# Reading a minibinder interface, mutation by mutation

An isoleucine sits in a loop of the DUF3299 domain-containing protein from Psychromonas, with a phenylalanine on one side and an aspartate on the other. This short stretch offers a binder oily surface, backbone hydrogen bonds and a negative charge, all close together. Here we compare variants of a helical, 63-residue minibinder that covers this loop and the surface around it. Every structure, and every gain, loss or tie, is computed rather than measured.

The target: MKPLFLLCLSLCFASTLQAAEPIKISWQDLRGKIAPYEDPFIDLSNDQLYHLSISARITELQKKAPEKVTPEMLDAAESAKAALIAEKLDIDYLLAQRLILMEKRQQAAVATNPTLADKQIEMPGYMLAIEFDGELVSEFLLVPVVGACSHKPVPPANQIVFVKTKTPVKAGSPYMPIVVTGQLRLKPQAKDLYLVDGSKRIEMAYSIEDATIEPF

The starting binder: MKEKRKMTRKDALKAVDELKEAKRKGDYDRLYELISKYLDEFKSEDDLFFNYGMFQLAVGLFF

The predicted pose of the binder on its target:
């Protein structure tokens, strides 16, 4: 008599746990933390950045394709270096810091937010279909803006989400924003995206599984 | 249909200032939006003395 009643209550609790409300997240919430780093370039004047740009680009060209370096380029590099030295800037230091900043950017691009791992979430974005089955899509990229990876830059890996739908869905317009609800995974991977002008290998840091899609 | 235009010195300085401002605020959505806008409006230039090279450097430093 009592055991059967307790079993029914247990099933009711399991049902309510499965229906937990998804966490509404933004694209900013997907950015992981990295160690702080000071930016020695943020306070440089535009003239200082201009001279540094010339120096850095010619230095890079000398490494990669020295046969393309002209006397005019060398004169421009020497003039730019002289201007930076006259302002008491350490060019070798700044060029070394540029490499460190590039590493910090890469760390920021791939850093994930572990507090969201395995959570049921809801977030907005745009569908970038990578494969169709007729009019249907079961896997796609979720991107923060229309034209990402095509006309616009490839977003950082932590700003692209691979979506697996619970059931196949109609693709709809790529210009229509959608809301995706599903289980978020921290899952670094890469997919080939085939575009009119060739293919790109797109890195992403997240997936959403068992996803449902609604209009925004 | 829309032809991209050549980036002038004034355009490049404005782009650098906007990217620096967005970077100071930590507004990465704004950085992406600005970069996308400039890439759509201006032609890519491969001349080392060109203003587009300054824009590209700023993208690499702040984005």
């Amino acid at each position: 008599m009592k055991p059967l009643f307790l079993l029914c209550l247990s099933l009711c609790f399991a049902s309510t746990l499965q229906a937990a409300e998804p966490i509404k997240i933004s694209w900013q919430d997907l950015r992981g933390k990295i160690a702080p780093y000071e930016d020695p370039f943020i306070d440089l004047s535009n003239d200082q950045l201009y001279h540094l740009s010339i120096s850095a680009r010619i230095t890079e060209l000398q490494k990669k394709a020295p046969e393309k370096v002209t006397p005019e380029m060398l004169d421009a590099a020497e003039s730019a270096k002289a201007a930076l030295i006259a302002e008491k800037l350490d060019i070798d230091y700044l060029l070394a810091q540029r490499l460190i900043l590039m590493e910090k950017r890469q760390q920021a691009a791939v850093a994930t937010n572990p507090t969201l791992a395995d959570k049921q979430i809801e977030m907005p974005g745009y569908m970038l279909a990578i494969e169709f089955d007729g009019e249907l899509v079961s896997e796609f990229l979720l991107v923060p803006v229309v034209g990402a990876c095509s006309h616009k830059p490839v977003p950082p890996a932590n700003q692209i989400v691979f979506v697996k739908t619970k059931t196949p869905v109609k693709a709809g317009s790529p210009y229509m924003p959608i809301v995706v609800t599903g289980q978020l995974r921290l899952k670094p991977q890469a997919k080939d995206l085939y575009l009119v002008d060739g293919s790109k290998r797109i890195e992403m840091a997240y997936s959403i599984e068992d996803a449902t899609i609604e209009p925004f | 249909m829309k032809e991209k235009r050549k980036m002038t010195r004034k355009d490049a300085l404005k782009a650098v200032d906007e990217l620096k401002e967005a970077k100071r605020k930590g507004d990465y959505d704004r950085l992406y939006e600005l970069i996308s806008k400039y890439l759509d409006e201006f032609k890519s230039e491969d001349d080392l003395f060109f203003n587009y090279g300054m824009f590209q450097l700023a993208v690499g430093l702040f984005f």

Each round mutates the current lead, meaning the best design so far.

## Round 1: F62->I

F62, on the binder's third helix, rests against F41 and I42 in that target loop. With isoleucine in its place, the design is less likely to bind, by the model. The variant has no reliable pose, but a plausible reading is that isoleucine cannot cover this hydrophobic patch as a broad ring does. F62 stays.

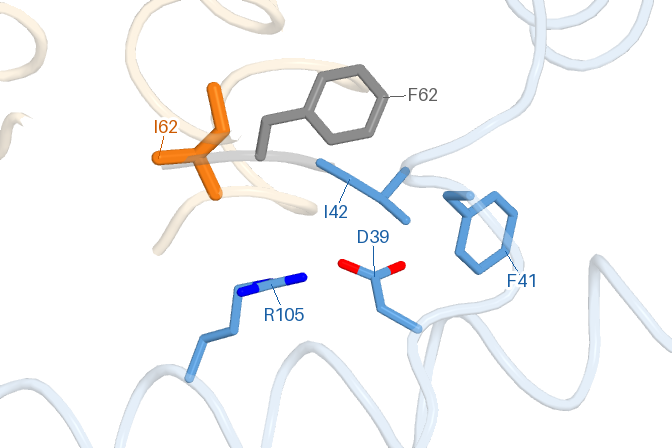
F62->I near target D39, F41, I42 and R105, with the old side chain in gray, the new one in orange and target residues in blue. Here and below, any dashes link polar atoms that lie close in one sampled model; a bond that most other predictions lack is treated as absent in the text.

## Round 2: Y32->R

On the second helix, binder Y32 lies against target V145, P153 and P155 and hydrogen bonds to the backbone of P153. The modelled interaction gets weaker with arginine, and the binder's placement becomes uncertain. Aromatic rings pair well with prolines, so a flexible, charged chain is probably a poor substitute.

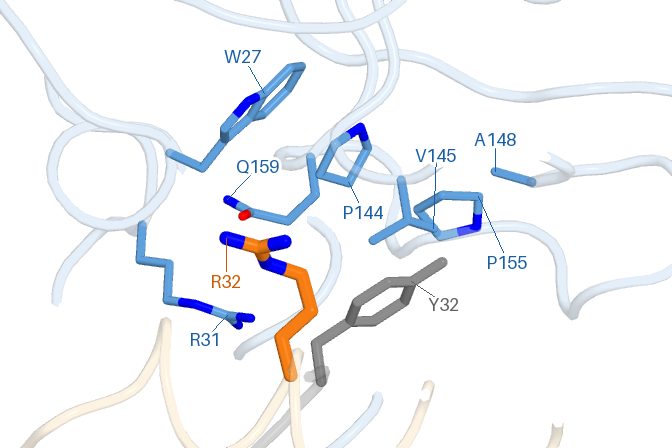
Y32->R among target residues including R31, P144, V145 and P155.

## Round 3: Y32->R and Q56->L

The same replacement of the proline-facing tyrosine now comes with a mutation at binder Q56, which only grazes target R57. This pair is less likely to bind than the current lead, by the model. No dependable pose shows what the leucine does, but it evidently fails to make up for the arginine.

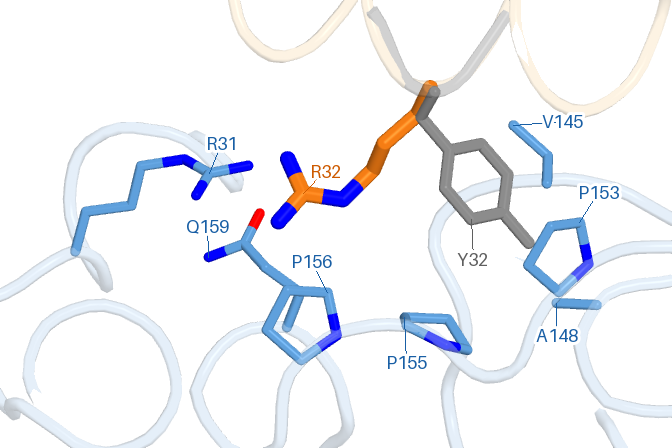
Y32->R, with the variant overlaid on the earlier pose, near target V145, P153 and P155.

## Round 4: R9->H and F50->V

Binder R9 brushes target Y50, while binder F50 just reaches target R57. Shortening both makes the modelled interaction weaker and leaves the pose unresolved. Such light contacts do not explain the loss, and neither mutation can be blamed alone.

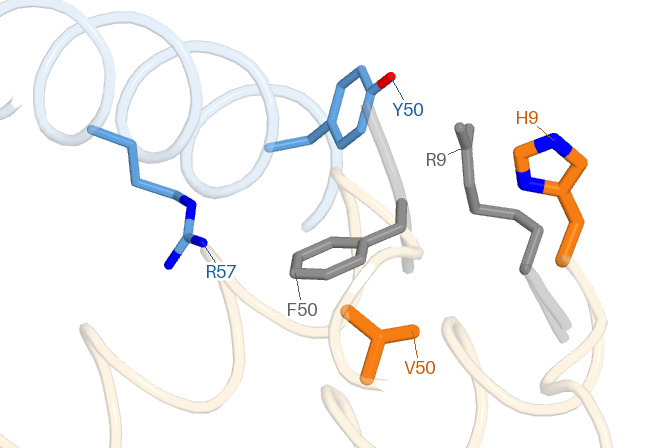
R9->H and F50->V, superimposed on the earlier pose, with target Y50 and R57.

## Round 5: R24->H

R24, on the binder's first helix, leans on target I42, hydrogen bonds to its backbone and forms a salt bridge with target D43. By the model, histidine makes the design less likely to bind. Its new contacts cannot be read with confidence. Being shorter and mostly uncharged, histidine probably cannot reproduce arginine's combination of reach and charge pairing.

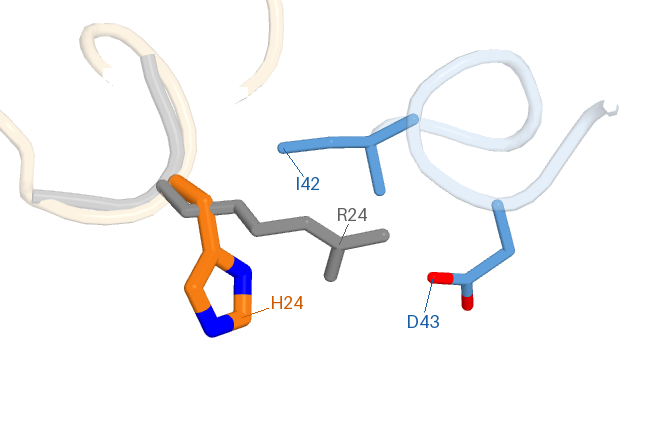
R24->H beside target I42 and D43.

## Round 6: L57->I

Binder L57, on the third helix, meets L49 and S53 on a target helix. Swapping it for its isomer weakens the modelled interaction, so the starting design remains the current lead. There is no trustworthy pose to inspect. Isoleucine branches closer to the backbone, which may suit the helix less well and put less bulk out toward the target.

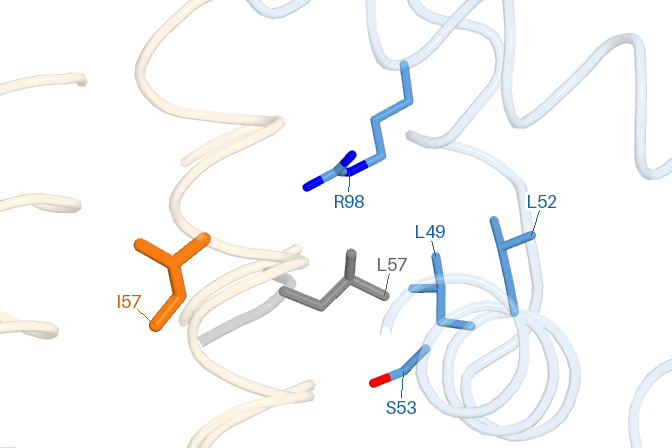
L57->I, overlaid on the earlier pose, with target L49, L52, S53 and R98.

## Round 7: L57->F

The same leucine, touching target L49 and S53, now becomes phenylalanine. The modelled interaction gets much stronger, and this variant becomes the current lead.

F57 keeps the contact with target S53 and trades L49 for L52, A56 and R98. Elsewhere, binder K20 and the backbone of L13 gain hydrogen bonds to target N46, and binder F49 meets target M73. Leucine, isoleucine and phenylalanine are all hydrophobic, so shape is the likely difference: the longer, flat ring appears to span a space that the smaller side chains leave partly empty.

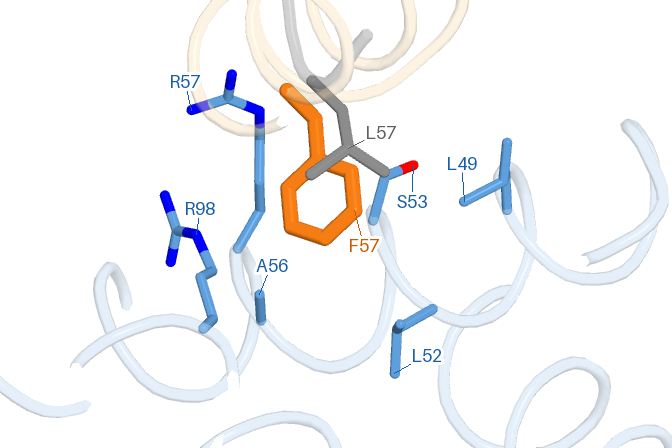
L57->F with target L49, L52, S53, A56, R57 and R98.

## Round 8: L61->W and F63->Y

In the current lead, L61 nestles against target F41, R98 and L101, while the terminal F63 skims target R105. With both enlarged, the design is far less likely to bind, by the model.

W61 keeps target F41 and R98, loses L101 and extends to L49, L52 and S53. Y63 stays peripheral, and some contacts elsewhere disappear, including binder K20 against target L49. Tryptophan may crowd the surface that binder F57 already uses, although the two mutations are not tested separately. Neither is kept.

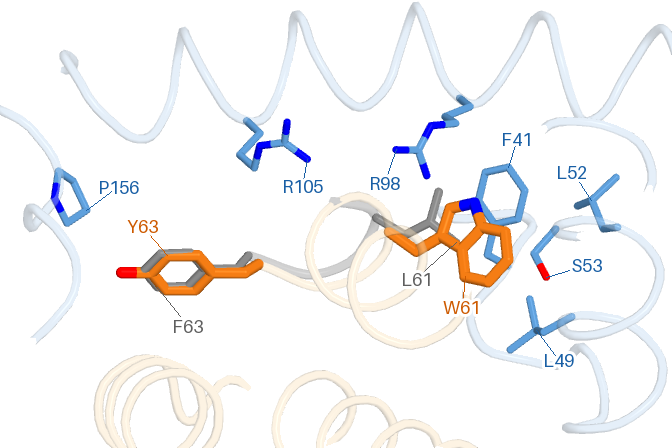
L61->W and F63->Y near target residues including F41, L52, S53, R98 and R105.

## Round 9: S36->N

Binder S36, on the second helix, sits against target K152. Asparagine gives a weaker modelled interaction, so serine stays. N36 touches the same lysine, and the contacts offer no explanation. The position may simply prefer a smaller side chain.

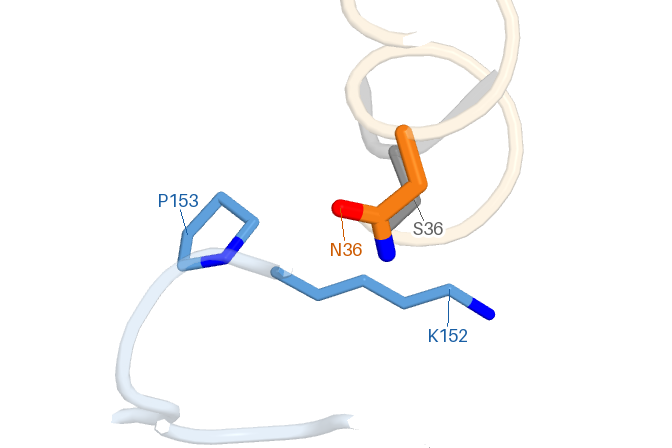
S36->N next to target K152 and P153.

## Round 10: Q56->L

Binder Q56, at the fringe of target R57, now changes on its own. The design is about as likely to bind as before, by the model, and the current lead stands. Leucine makes the same glancing contact, while the backbone of binder L13 loses its hydrogen bond to target N46. Position 56 seems too loosely engaged for this swap to matter.

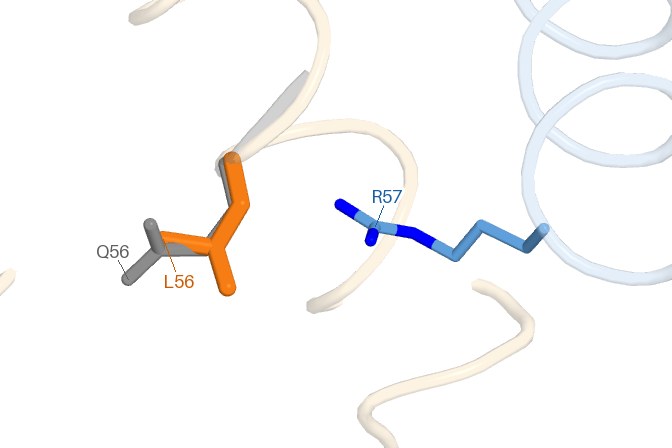
Q56->L alongside target R57.

## Round 11: Y32->W

Binder Y32, which touches target V145, P153 and P155 and bonds to the P153 backbone, is exchanged for a larger aromatic. The modelled interaction gets weaker, and tyrosine is retained.

W32 keeps target V145 and P155 and adds P144 and P156, but gives up P153 and its hydrogen bond. Other contacts shift too: binder S36 gains a hydrogen bond to target K152, while binder L48 and F49 lose contacts with target R57. Taken with the arginine result, this suggests that the patch favors tyrosine's particular ring size and hydroxyl placement.

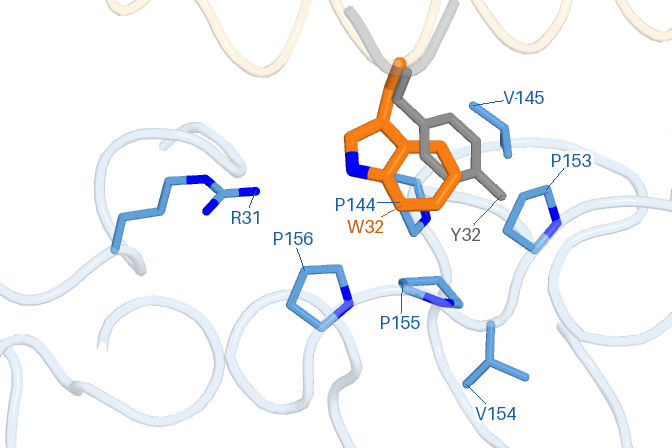
Y32->W against target residues including P144, V145, P153, P155 and P156.

## Round 12: F49->D

F49, in the loop before the binder's third helix, lies against target I54, R57, I58 and M73. With aspartate there, the design is more likely to bind, by the model, and it takes over as the current lead.

The ring's contacts vanish, and D49 hydrogen bonds to target R57 through its own backbone. The backbone of binder D47 also bonds to that arginine, replacing bonds from binder L48 and G53, and L48 settles against target M73. The loop may sit more comfortably without the ring. A negative charge near the arginine could also help, though no salt bridge appears.

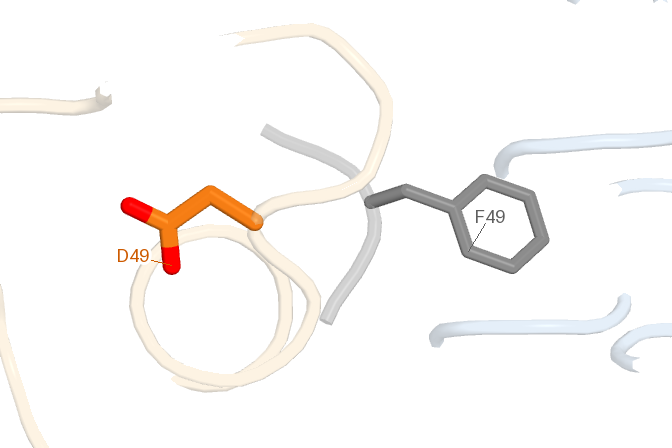
F49->D, with the old binder overlaid on the new pose and no target residue close enough to draw.

## Round 13: L13->D and Y28->E

Binder L13 touches target N46 and bonds to it through its backbone, while binder Y28 rests on target R31. Making both acidic strengthens the modelled interaction, and both mutations join the current lead.

D13 keeps the backbone hydrogen bond, and E28 still lies against target R31. A new salt bridge to that arginine comes from the neighboring binder residue, D29. Extra negative charge around R31 is a reasonable explanation, but the gain belongs to the pair of mutations.

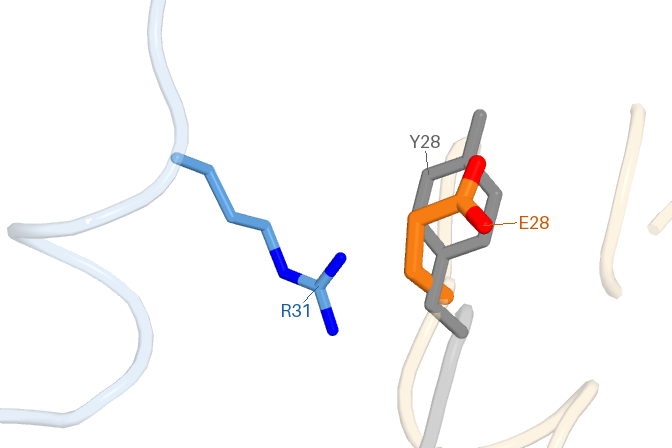
Y28->E beside target R31.

## Round 14: D13->Y

Binder D13 meets the target through its backbone hydrogen bond to N46. Tyrosine leaves the modelled interaction essentially unchanged, so aspartate carries forward.

Y13 touches target N46, D47 and Y50 and hydrogen bonds to that D47. Meanwhile, the bonds from binder K20 to target N46 and from binder D49 to target R57 drop out. The gains and losses may cancel, a reminder to look beyond the mutated residue.

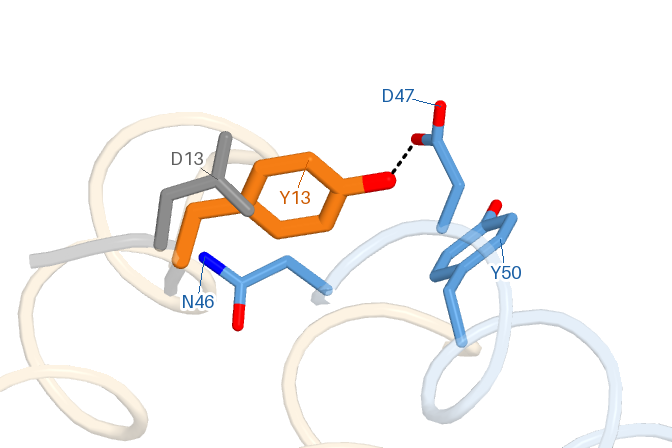
D13->Y with target N46, D47 and Y50.

## Round 15: G53->S

Binder G53, in the third helix, makes only faint contact with target S53 and R57. By the model, serine makes binding neither more nor less likely, and the current lead keeps its glycine. The new side chain is just as lightly engaged, and binder D49 loses its backbone bond to target R57. There seems to be room for serine, but little for it to do.

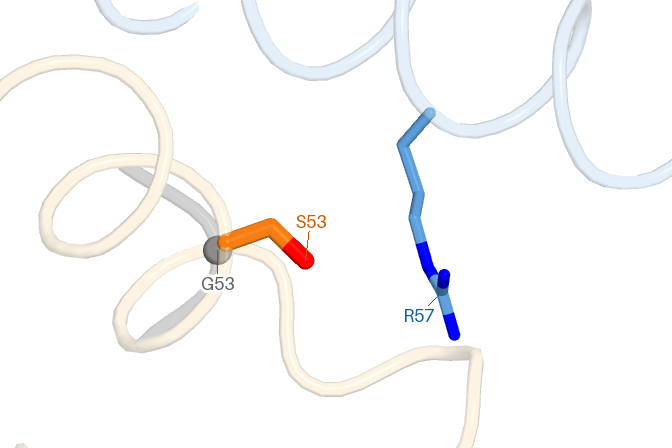
G53->S near target R57.

## Round 16: F50->V and F63->I

Binder F50 by now sits against target Y50, I54 and A76, whereas binder F63 merely brushes target R105 and P156. The modelled interaction weakens when both rings go, and the pair is set aside.

V50 still touches target Y50 and I54 but misses A76, and the backbone of I63 gains a hydrogen bond to target R105. Valine's shorter reach is a plausible cost, consistent with round 4, but both rounds include a second mutation.

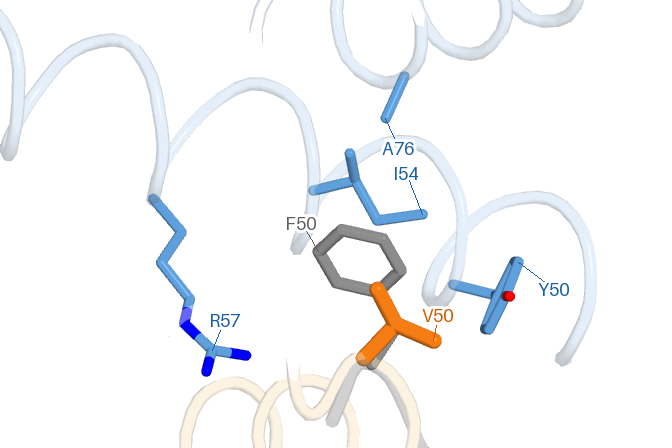
F50->V with target Y50, I54, R57 and A76.

## Round 17: L61->D

Binder L61 occupies the patch formed by target F41, R98 and L101. Aspartate makes the design less likely to bind, by the model, and leucine stays.

D61 leaves those partners and only grazes target M102 and R105. Farther away, binder K23 loses its contact with target I42. Despite the nearby arginines, this spot appears to call for hydrophobic bulk, which a short, charged side chain cannot supply.

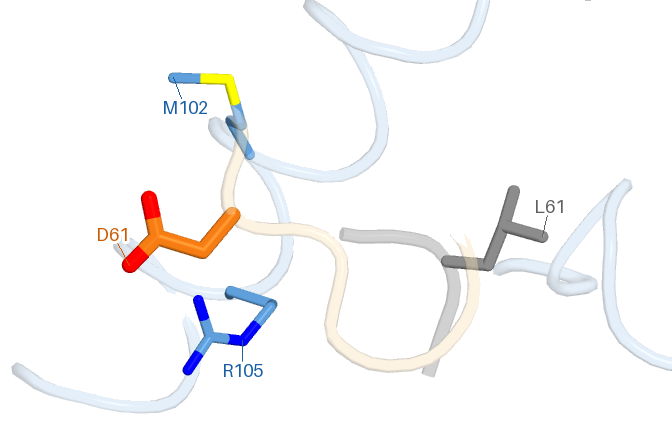
L61->D, with the old binder superimposed on the new pose, near target M102 and R105.

## The final design: L13->D, Y28->E, F49->D and L57->F

The best design overall is the one from round 13. By the model, it is far more likely to bind than the start, and its interface is predicted with confidence.

Its sequence: MKEKRKMTRKDADKAVDELKEAKRKGDEDRLYELISKYLDEFKSEDDLDFNYGMFQFAVGLFF

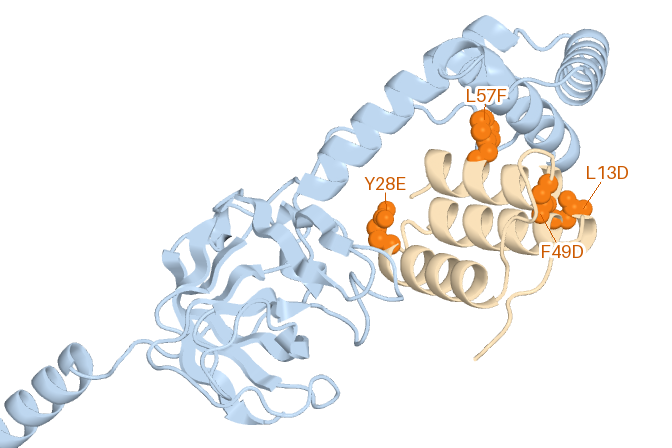
The whole final complex, with the target in pale blue, the binder in pale orange and side chains that differ from the start as orange spheres.

## What this target wants from a binder

The predictions favor a well-fitted hydrophobic face on the binder's third helix. Phenylalanine at 57, reaching target L52, A56 and R98, gives the largest gain. Beside it, the preferred residues are leucine at 61, against target F41 and L101, and phenylalanine at 62, over target F41 and I42. Binder F50 also looks worth keeping, though that evidence comes only from paired mutations.

Around this face, the predictions favor specific polar partners: arginine at 24 for target I42 and D43, tyrosine at 32 for the proline-rich loop around target P153, and serine over asparagine at 36. Binder D17 and K20 supply hydrogen bonds to target N46, but are not themselves varied. Aspartate is preferred to phenylalanine at loop position 49, and acidic residues at 13 and 28 help as a pair.

The mutations to avoid, by the model, are isoleucine at 57 or 62, histidine at 24, arginine or tryptophan at 32, and aspartate or possibly tryptophan at 61. Tyrosine at 13, serine at 53 and leucine at 56 make little difference. Across this site, a larger side chain is predicted to help only where its shape fits the surface it faces.